# Designing a minibinder against a phage head-tail joining protein

The site on this phage head-tail joining protein from Eubacteriales poses a mixed chemical problem. Its strands and loops present aromatic rings and exposed backbone alongside acidic and basic side chains, so a binder has to cover nonpolar surface while accommodating charges of both signs.

Target sequence: MRYDVPISFVKETDKHYDPVAGEWICGEPIRTKKYANVTHMGAERQQAVFGDVKANRLVVRLQRAYKGAYDFIEIDGKTYHADTERLPSDMQSLVVMQNG

Starting minibinder, 86 residues: SIPLLFRIFSKYLDQTQERYPLALTKKEKRRIKRVMRKAKTKEELVAIILREIDSMIEKYKGKPNYAVMVRELESFREAFLAVAAQ

Modelled complex:
């Protein structure tokens, strides 16, 4: 198993809505870069675990569990949210789905 | 003013429908705007808007896939009330 895909755990800071301008205003997000193994989740496994199959459902595997706070994950310019966490503390496997 | 508050939430609904189309469909957005048009006072419009925001928060809180959307709804709620109080 190769941990060669760069990913970022992103924590948004100072996010608030400006209702007059009609836009979100954010501070600099906190990004924590890690290297992971990233694969597509197989259709049979998706059906068994989630009861459906979605495009862009990925399995992200880390050598050590990420313990920091985060709001979403960035992979290759795309944003993802974690659906499940299912590995012991010395290995982290996340099932993530593209936001949107 | 009624026109200002209507415009603020209408734009927020458009943005939310675009970003979260499964949580806020075009049909649901149209329903909400139709109810908003029935308001005759500022207080009625504010009550309608807060009811719709709180309904979405309650429906989606506790769903991990929508945790960011729920925090955004809570933040918008606070900003909206600050403008409505002016």
């Amino acid at each position: 198993m190769r941990y060669d895909v760069p990913i970022s755990f992103v924590k948004e800071t100072d996010k608030h809505y400006d209702p007059v301008a009609g836009e979100w205003i954010c501070g600099e997000p906190i990004r924590t870069k890690k290297y992971a193994n990233v694969t597509h989740m197989g259709a049979e496994r998706q059906q068994a675990v989630f009861g459906d199959v979605k495009a862009n459902r990925l399995v992200v595997r880390l050598q050590r569990a990420y313990k920091g706070a985060y709001d979403f994950i960035e992979i290759d310019g795309k944003t993802y949210h974690a659906d499940t966490e299912r590995l012991p503390s010395d290995m982290q496997s996340l099932v993530v789905m593209q936001n949107g | 003013s009624i026109p200002l508050l209507f415009r603020i939430f209408s734009k927020y609904l458009d943005q939310t429908q675009e970003r979260y189309p499964l949580a806020l469909t075009k049909k649901e957005k149209r329903r909400i705007k139709r109810v908003m048009r029935k308001a005759k006072t500022k207080e009625e419009l504010v009550a309608i808007i807060l009811r719709e925001i709180d309904s979405m928060i309650e429906k989606y809180k506790g769903k991990p896939n929508y945790a960011v959307m729920v925090r955004e709804l809570e933040s918008f709620r606070e900003a909206f009330l600050a403008v409505a109080a002016q």

Every verdict on binding here is computed from structures that are themselves predicted; nothing is measured.

At the start, binder helices 1 and 4 lie against the target stretch from Lys15 to Trp24. Helix 4 also meets target Asp71, and the loop before it reaches target Asp83. Each round mutates the best binder so far, called the template, and is judged against it.

## Round 1: E72D

Binder Glu72, in helix 4, packs against target Lys15 and Trp24 and forms a salt bridge with the lysine. Once E72D is introduced, the design is predicted to bind more tightly, and it becomes the template.

Asp72 keeps the salt bridge and the tryptophan contact, while binder Arg71 gains a salt bridge to target Glu12. The shorter acid may let these charges pair more favorably, although like charges also approach: binder Asp72 nears target Glu12, and binder Arg71 nears target Lys15.

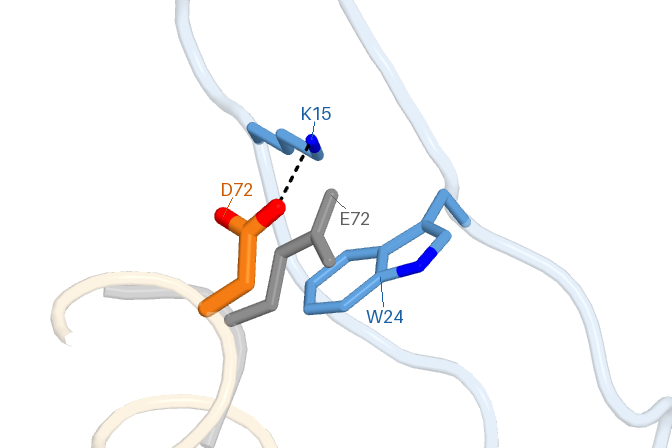
E72D, with the old side chain in gray, the new one in orange, and target Lys15 and Trp24 in blue. Dashes in these pictures mark polar contacts in a single prediction; the text counts only contacts that most of the models share.

## Round 2: V68L and F76V

In binder helix 4, Val68 rests against target Asp71, and Phe76 against target Tyr17. The V68L/F76V variant is modelled as engaging the target less strongly than the template does, and is dropped.

Both positions keep their partners, and Val76 adds target Trp24. Helix 1 contacts shift, however, with binder Gln15 losing its hydrogen bond to target Tyr17. That rearrangement may contribute, and either mutation could be responsible.

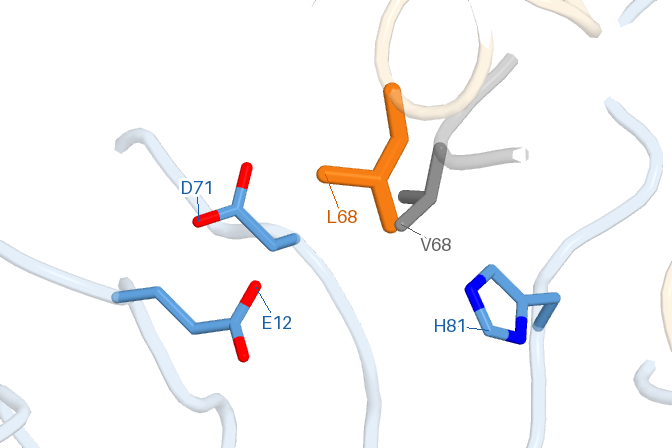
V68L beside target Glu12, Asp71 and His81.

## Round 3: P64I and F76N

Binder Pro64 is a loop residue without a consistent target partner, while Phe76 touches target Tyr17. If P64I and F76N were made, binding would be expected to suffer severely, so the template stays.

The variant cannot be placed reliably on the target. Removing proline may loosen the loop, or a polar amide may sit poorly against the tyrosine ring.

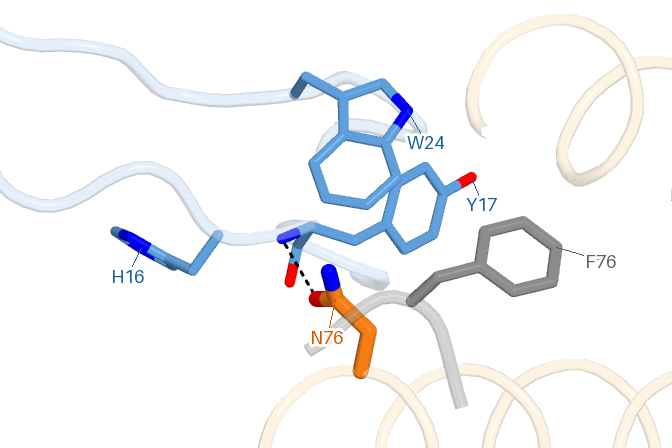
F76N with target His16, Tyr17 and Trp24.

## Round 4: N65R and F76A

In the template, loop residue Asn65 lies against target His81, and Phe76 against target Tyr17. With N65R and F76A introduced, predicted binding is neither appreciably tighter nor weaker, and the template is retained.

Arg65 only grazes target Ala82 and Asp83, as Ala76 does target Tyr17 and Trp24. Binder Phe80 now reaches target Tyr17 and Pro19, perhaps standing in for the missing ring.

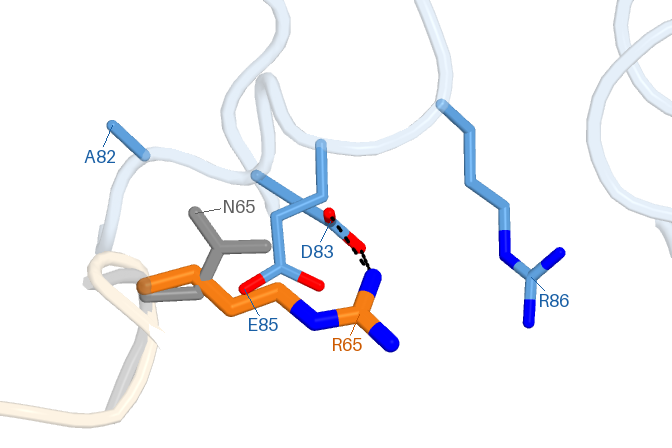
N65R, with the old binder laid onto the new pose, near target Ala82, Asp83, Glu85 and Arg86.

## Round 5: K11E and Y12M

In helix 1, binder Lys11 hydrogen-bonds to the backbone of target Ala21 and touches target Gly22, while binder Tyr12 meets target Tyr17 and Trp24. The K11E/Y12M variant is predicted to hold the target less strongly than the template, and is set aside.

No dependable bound arrangement emerges. Glutamate cannot donate lysine's hydrogen bond, and methionine lacks an aromatic face, so either loss could matter.

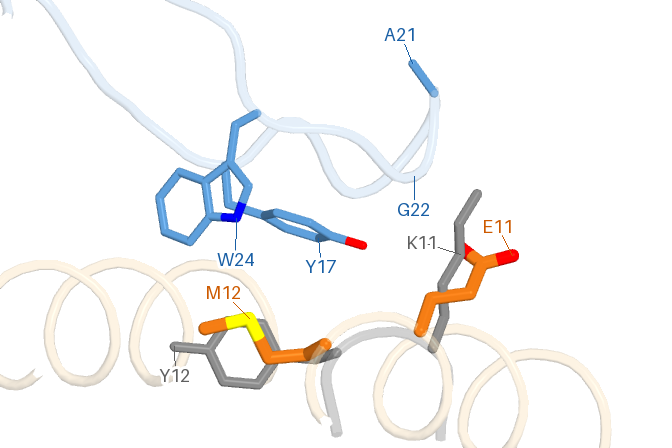
Y12M and K11E with target Tyr17, Ala21, Gly22 and Trp24.

## Round 6: V68I

Binder Val68 sits against target Asp71. If V68I were made, binding would probably be compromised, according to the prediction, so valine stays.

Ile68 touches the same aspartate, and the contacts do not explain the decline. Together with the leucine variant, this suggests limited room for a larger side chain.

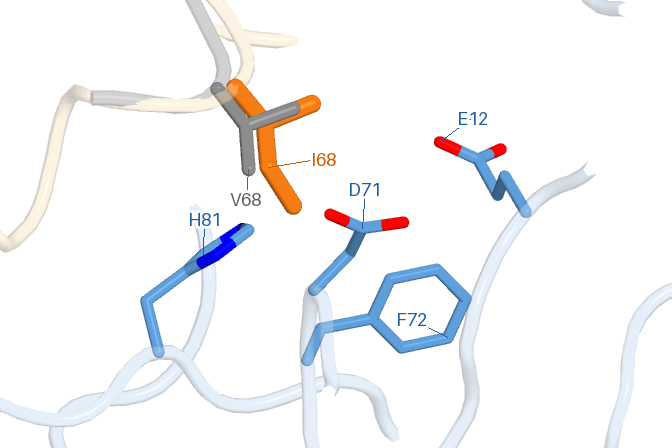
V68I among target Glu12, Asp71, Phe72 and His81.

## Round 7: K11R and N65F

Binder Lys11 engages target Ala21 and Gly22, and binder Asn65 touches target His81. Once K11R and N65F are introduced, the design becomes a far tighter binder in the model, and both mutations enter the template.

Arg11 hydrogen-bonds to the backbone of target Gly22. Phe65 spreads across target His81, Met97 and Asn99, while binder Pro21 picks up target Asn99 and binder Val68 picks up target His81. The ring plausibly buries surface that asparagine leaves open, though this round cannot apportion the gain.

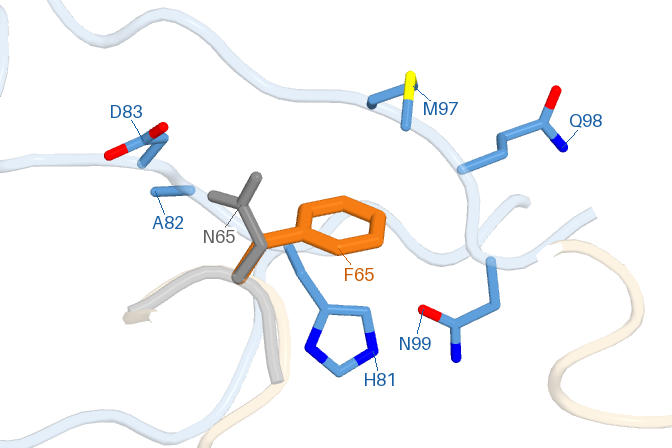
N65F with target His81, Ala82, Asp83, Met97, Gln98 and Asn99.

## Round 8: Y20W and L22Q

In the loop after helix 1, binder Tyr20 contacts target Asn99, and binder Leu22 skims target Met97, Gln98 and Asn99. The Y20W/L22Q variant is predicted to engage the target more strongly than the template, and replaces it.

Trp20 reaches target His81 as well as Asn99, while Gln22 stays peripheral. Binder Arg19 gains a backbone hydrogen bond to target Asn99, and binder Arg11 shifts its bond to target Ala21. The larger ring may extend the packing around binder Phe65, but the polar glutamine could also help.

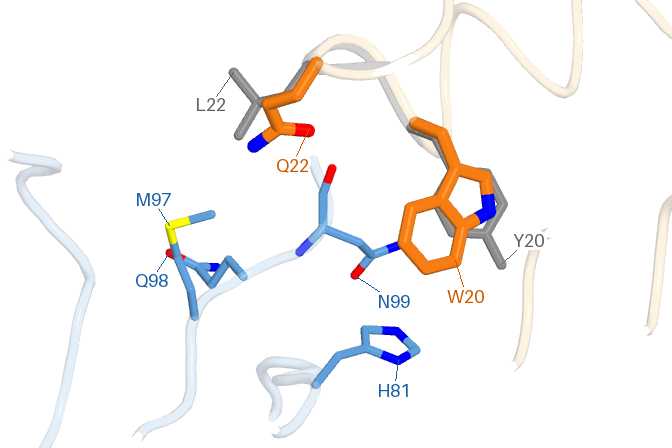
L22Q and Y20W beside target His81, Met97, Gln98 and Asn99.

## Round 9: S75Y

Binder Ser75, in helix 4, touches target Trp24. If S75Y were made, computed binding would be essentially untouched, so the template keeps serine.

Tyr75 contacts target Lys15 in addition to Trp24. The extra contact may bury too little to repay the cost of accommodating a ring.

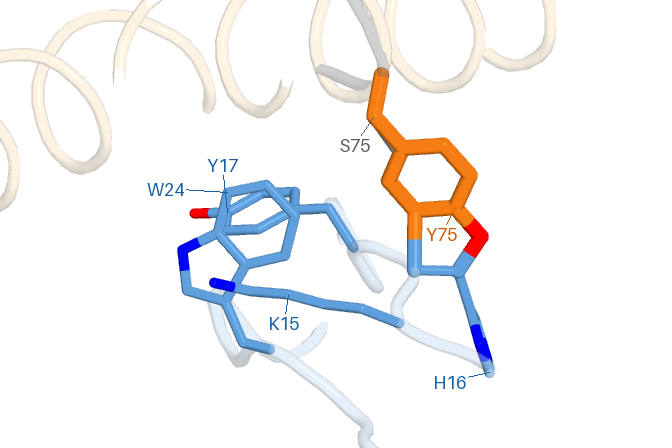
S75Y with target Lys15, His16, Tyr17 and Trp24.

## Round 10: R71L and D72G

On helix 4, binder Arg71 forms salt bridges with target Glu12 and Asp71, while binder Asp72 pairs with target Lys15 and touches target Trp24. Once R71L and D72G are introduced, predicted binding becomes far weaker, and neither is kept.

The model finds no trustworthy placement. Loss of the complementary charges is a likely cause, and glycine may also destabilize the helix.

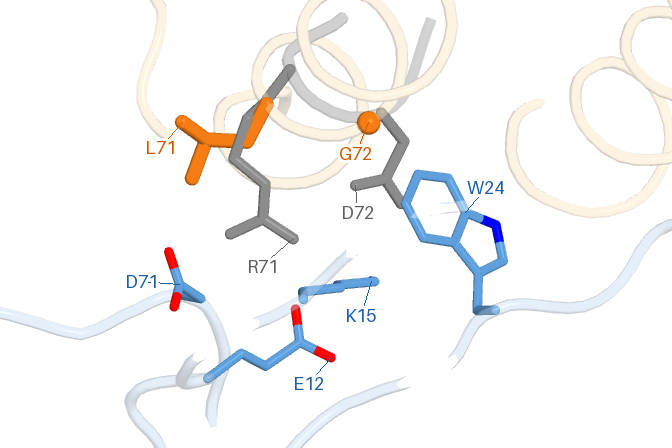
R71L and D72G with target Glu12, Lys15, Trp24 and Asp71.

## Round 11: R19K

Binder Arg19, in helix 1, lies near the like charge of target Lys15 and makes a backbone hydrogen bond to target Asn99. The R19K variant is expected to engage the target far less strongly than the template, and is discarded.

Its position on the target is uncertain. Lysine preserves both charge and backbone, so the template's contacts do not explain the loss; arginine's reach or flat guanidinium group may matter.

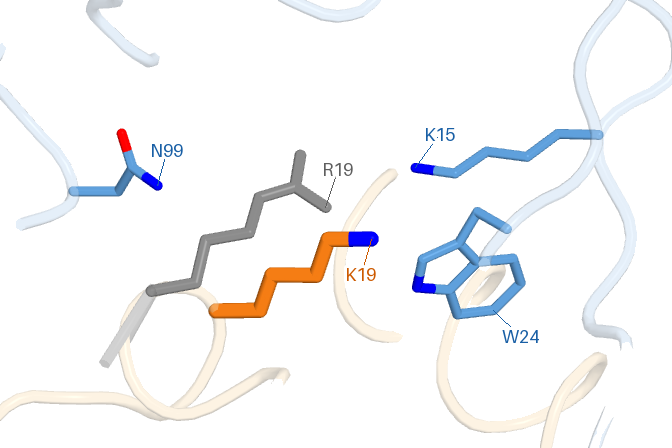
R19K, with the variant laid onto the earlier design's pose, near target Lys15 and Asn99.

## Round 12: R71E

Binder Arg71 pairs with target Glu12 and Asp71. If R71E were made, modelled binding would be badly compromised, so arginine remains.

Glu71 puts a negative charge beside target Asp71, and the salt bridges disappear. Exchanging attraction for repulsion probably explains the result, and a need for positive charge here also fits round 10.

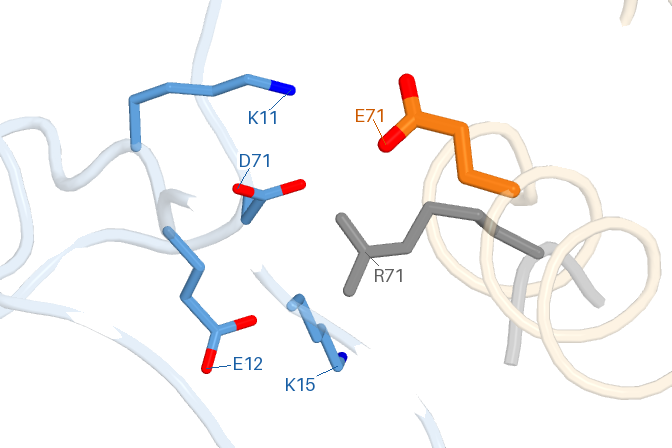
R71E among target Lys11, Glu12, Lys15 and Asp71.

## Round 13: F65K

In the current template, Phe65 nestles against target His81, Asp83, Met97, Gln98 and Asn99, and its backbone hydrogen-bonds to that of target Ala82. With F65K introduced, the design is predicted to be a much weaker binder, and is not kept.

Lys65 merely brushes target His81, Ala82 and Asp83. Binder Trp20 loses its packing, and binder Arg19 its bond to target Asn99. A flexible, charged chain apparently cannot replace the ring, even with an aspartate nearby.

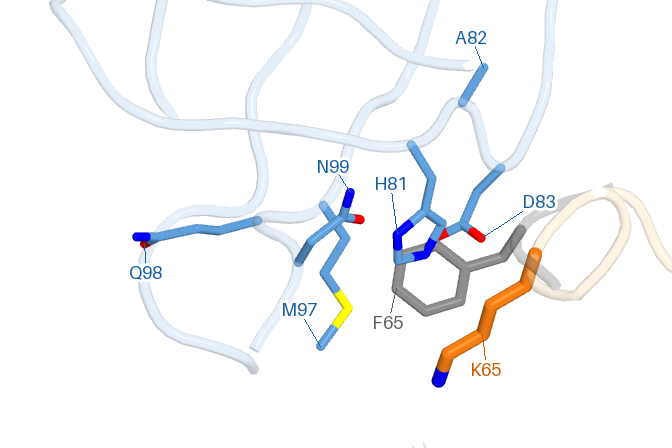
F65K with target His81, Ala82, Asp83, Met97, Gln98 and Asn99.

## Round 14: W20Y and F65N

Binder Trp20 and Phe65 share target His81 and Asn99 as partners. The W20Y/F65N variant, which restores both starting residues, engages the target far less strongly in the model, and the template stands.

Tyr20 has no lasting target contact, while Asn65 touches and hydrogen-bonds to target Asp83. That polar bond seems a poor exchange for aromatic packing, though the mutations' effects are not separated.

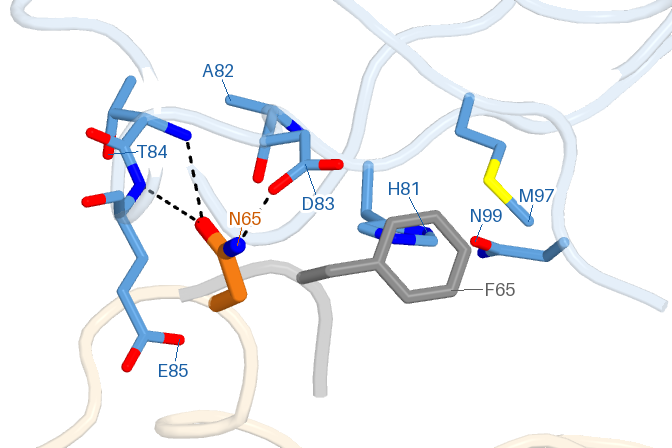
F65N beside target His81, Ala82, Asp83, Thr84, Glu85, Met97 and Asn99.

## Round 15: R11K and F65N

Binder Arg11 bonds to the backbone of target Ala21 and touches target Gly22, while binder Phe65 covers the patch around target His81. If R11K and F65N were made, binding would be expected to fall sharply, so neither is adopted.

Lys11 reproduces arginine's contacts. Asn65 meets target His81 and Asp83, but binder Trp20 and Arg19 lose their hold on target Asn99. This points tentatively to position 65.

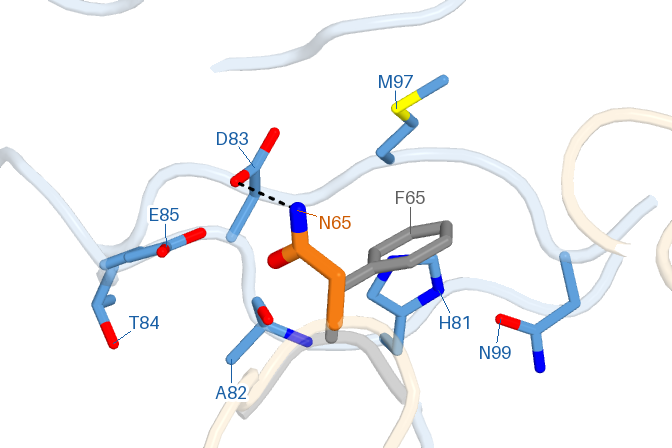
F65N with target His81, Ala82, Asp83, Thr84, Glu85, Met97 and Asn99.

## Round 16: R11E and R19F

Binder Arg11 hydrogen-bonds to target Ala21, and binder Arg19 has its backbone bond to target Asn99. Once R11E and R19F are introduced, computed binding becomes far weaker, leaving the template unchanged.

No reliable complex is predicted. Either mutation could be responsible, since variants carrying Glu11 or lacking Arg19 also fare poorly in rounds 5 and 11.

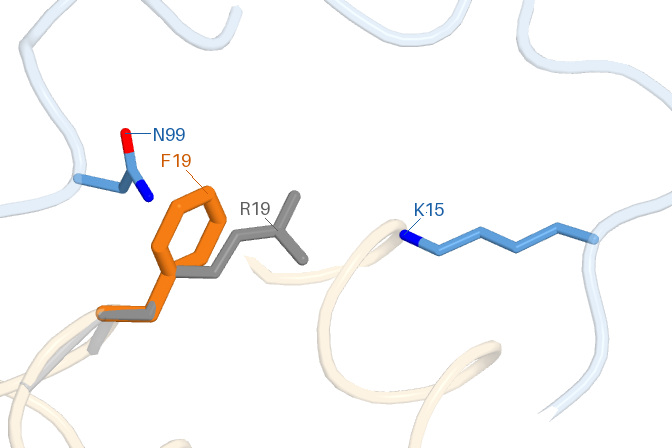
R19F, with the variant laid onto the earlier design's pose, beside target Lys15 and Asn99.

## Round 17: F65N

Binder Phe65 spans the target patch that includes His81, Met97 and Asn99. The F65N variant is predicted to engage the target far less strongly than the template, which is retained.

Asn65 touches target Asp83 and hydrogen-bonds to target Thr84, while binder Trp20 and Arg19 again release target Asn99. This single mutation isolates the value of Phe65, and suggests that its ring also helps seat the loop carrying Trp20.

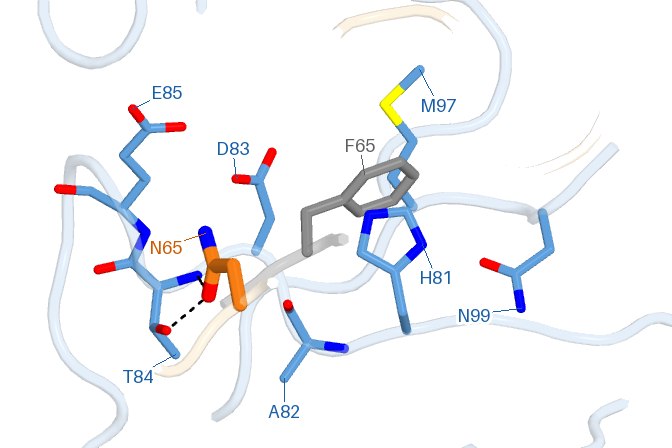
F65N near target His81, Ala82, Asp83, Thr84, Glu85, Met97 and Asn99.

## The resulting design

The best design is the template from round 8. It carries K11R, Y20W, L22Q, N65F and E72D, and is predicted to bind far better than the start, with a confidently modelled interface.

Final sequence: SIPLLFRIFSRYLDQTQERWPQALTKKEKRRIKRVMRKAKTKEELVAIILREIDSMIEKYKGKPFYAVMVRDLESFREAFLAVAAQ

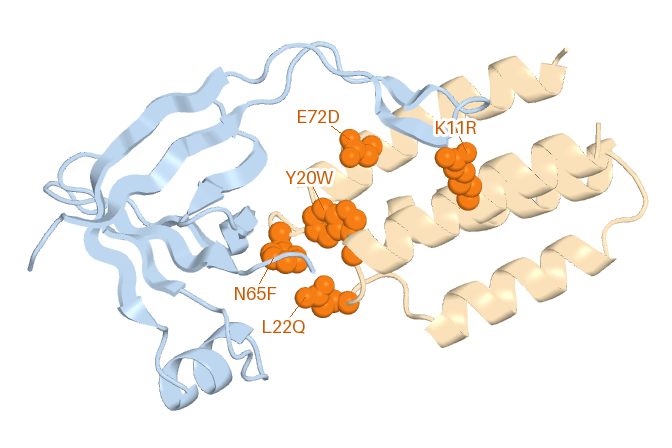
The whole final complex, with the target in pale blue, the binder in pale orange, and side chains that differ from the start as orange spheres.

## What this target wants from a binder

The predictions favor phenylalanine at binder position 65, covering the target surface around His81, Met97 and Asn99. They also favor arginine at binder position 19, and Trp20 beside it, though tryptophan's gain is seen only together with Gln22.

On helix 4, they favor complementary charges: Arg71 facing target Glu12 and Asp71, and the short acid Asp72 facing target Lys15. On helix 1, a hydrogen-bond donor at position 11 appears to suit the target backbone at Ala21 and Gly22. Binder Tyr12 and Phe76 cover target Tyr17, although the ring at 76 is dispensable in one combination.

The predictions argue against lysine or asparagine at binder position 65, an acid at 71, lysine at 19 and enlarging Val68. Glutamate at 11, glycine at 72 and asparagine at 76 are suspect on the evidence of paired mutations only, and tyrosine at 75 brings no predicted benefit.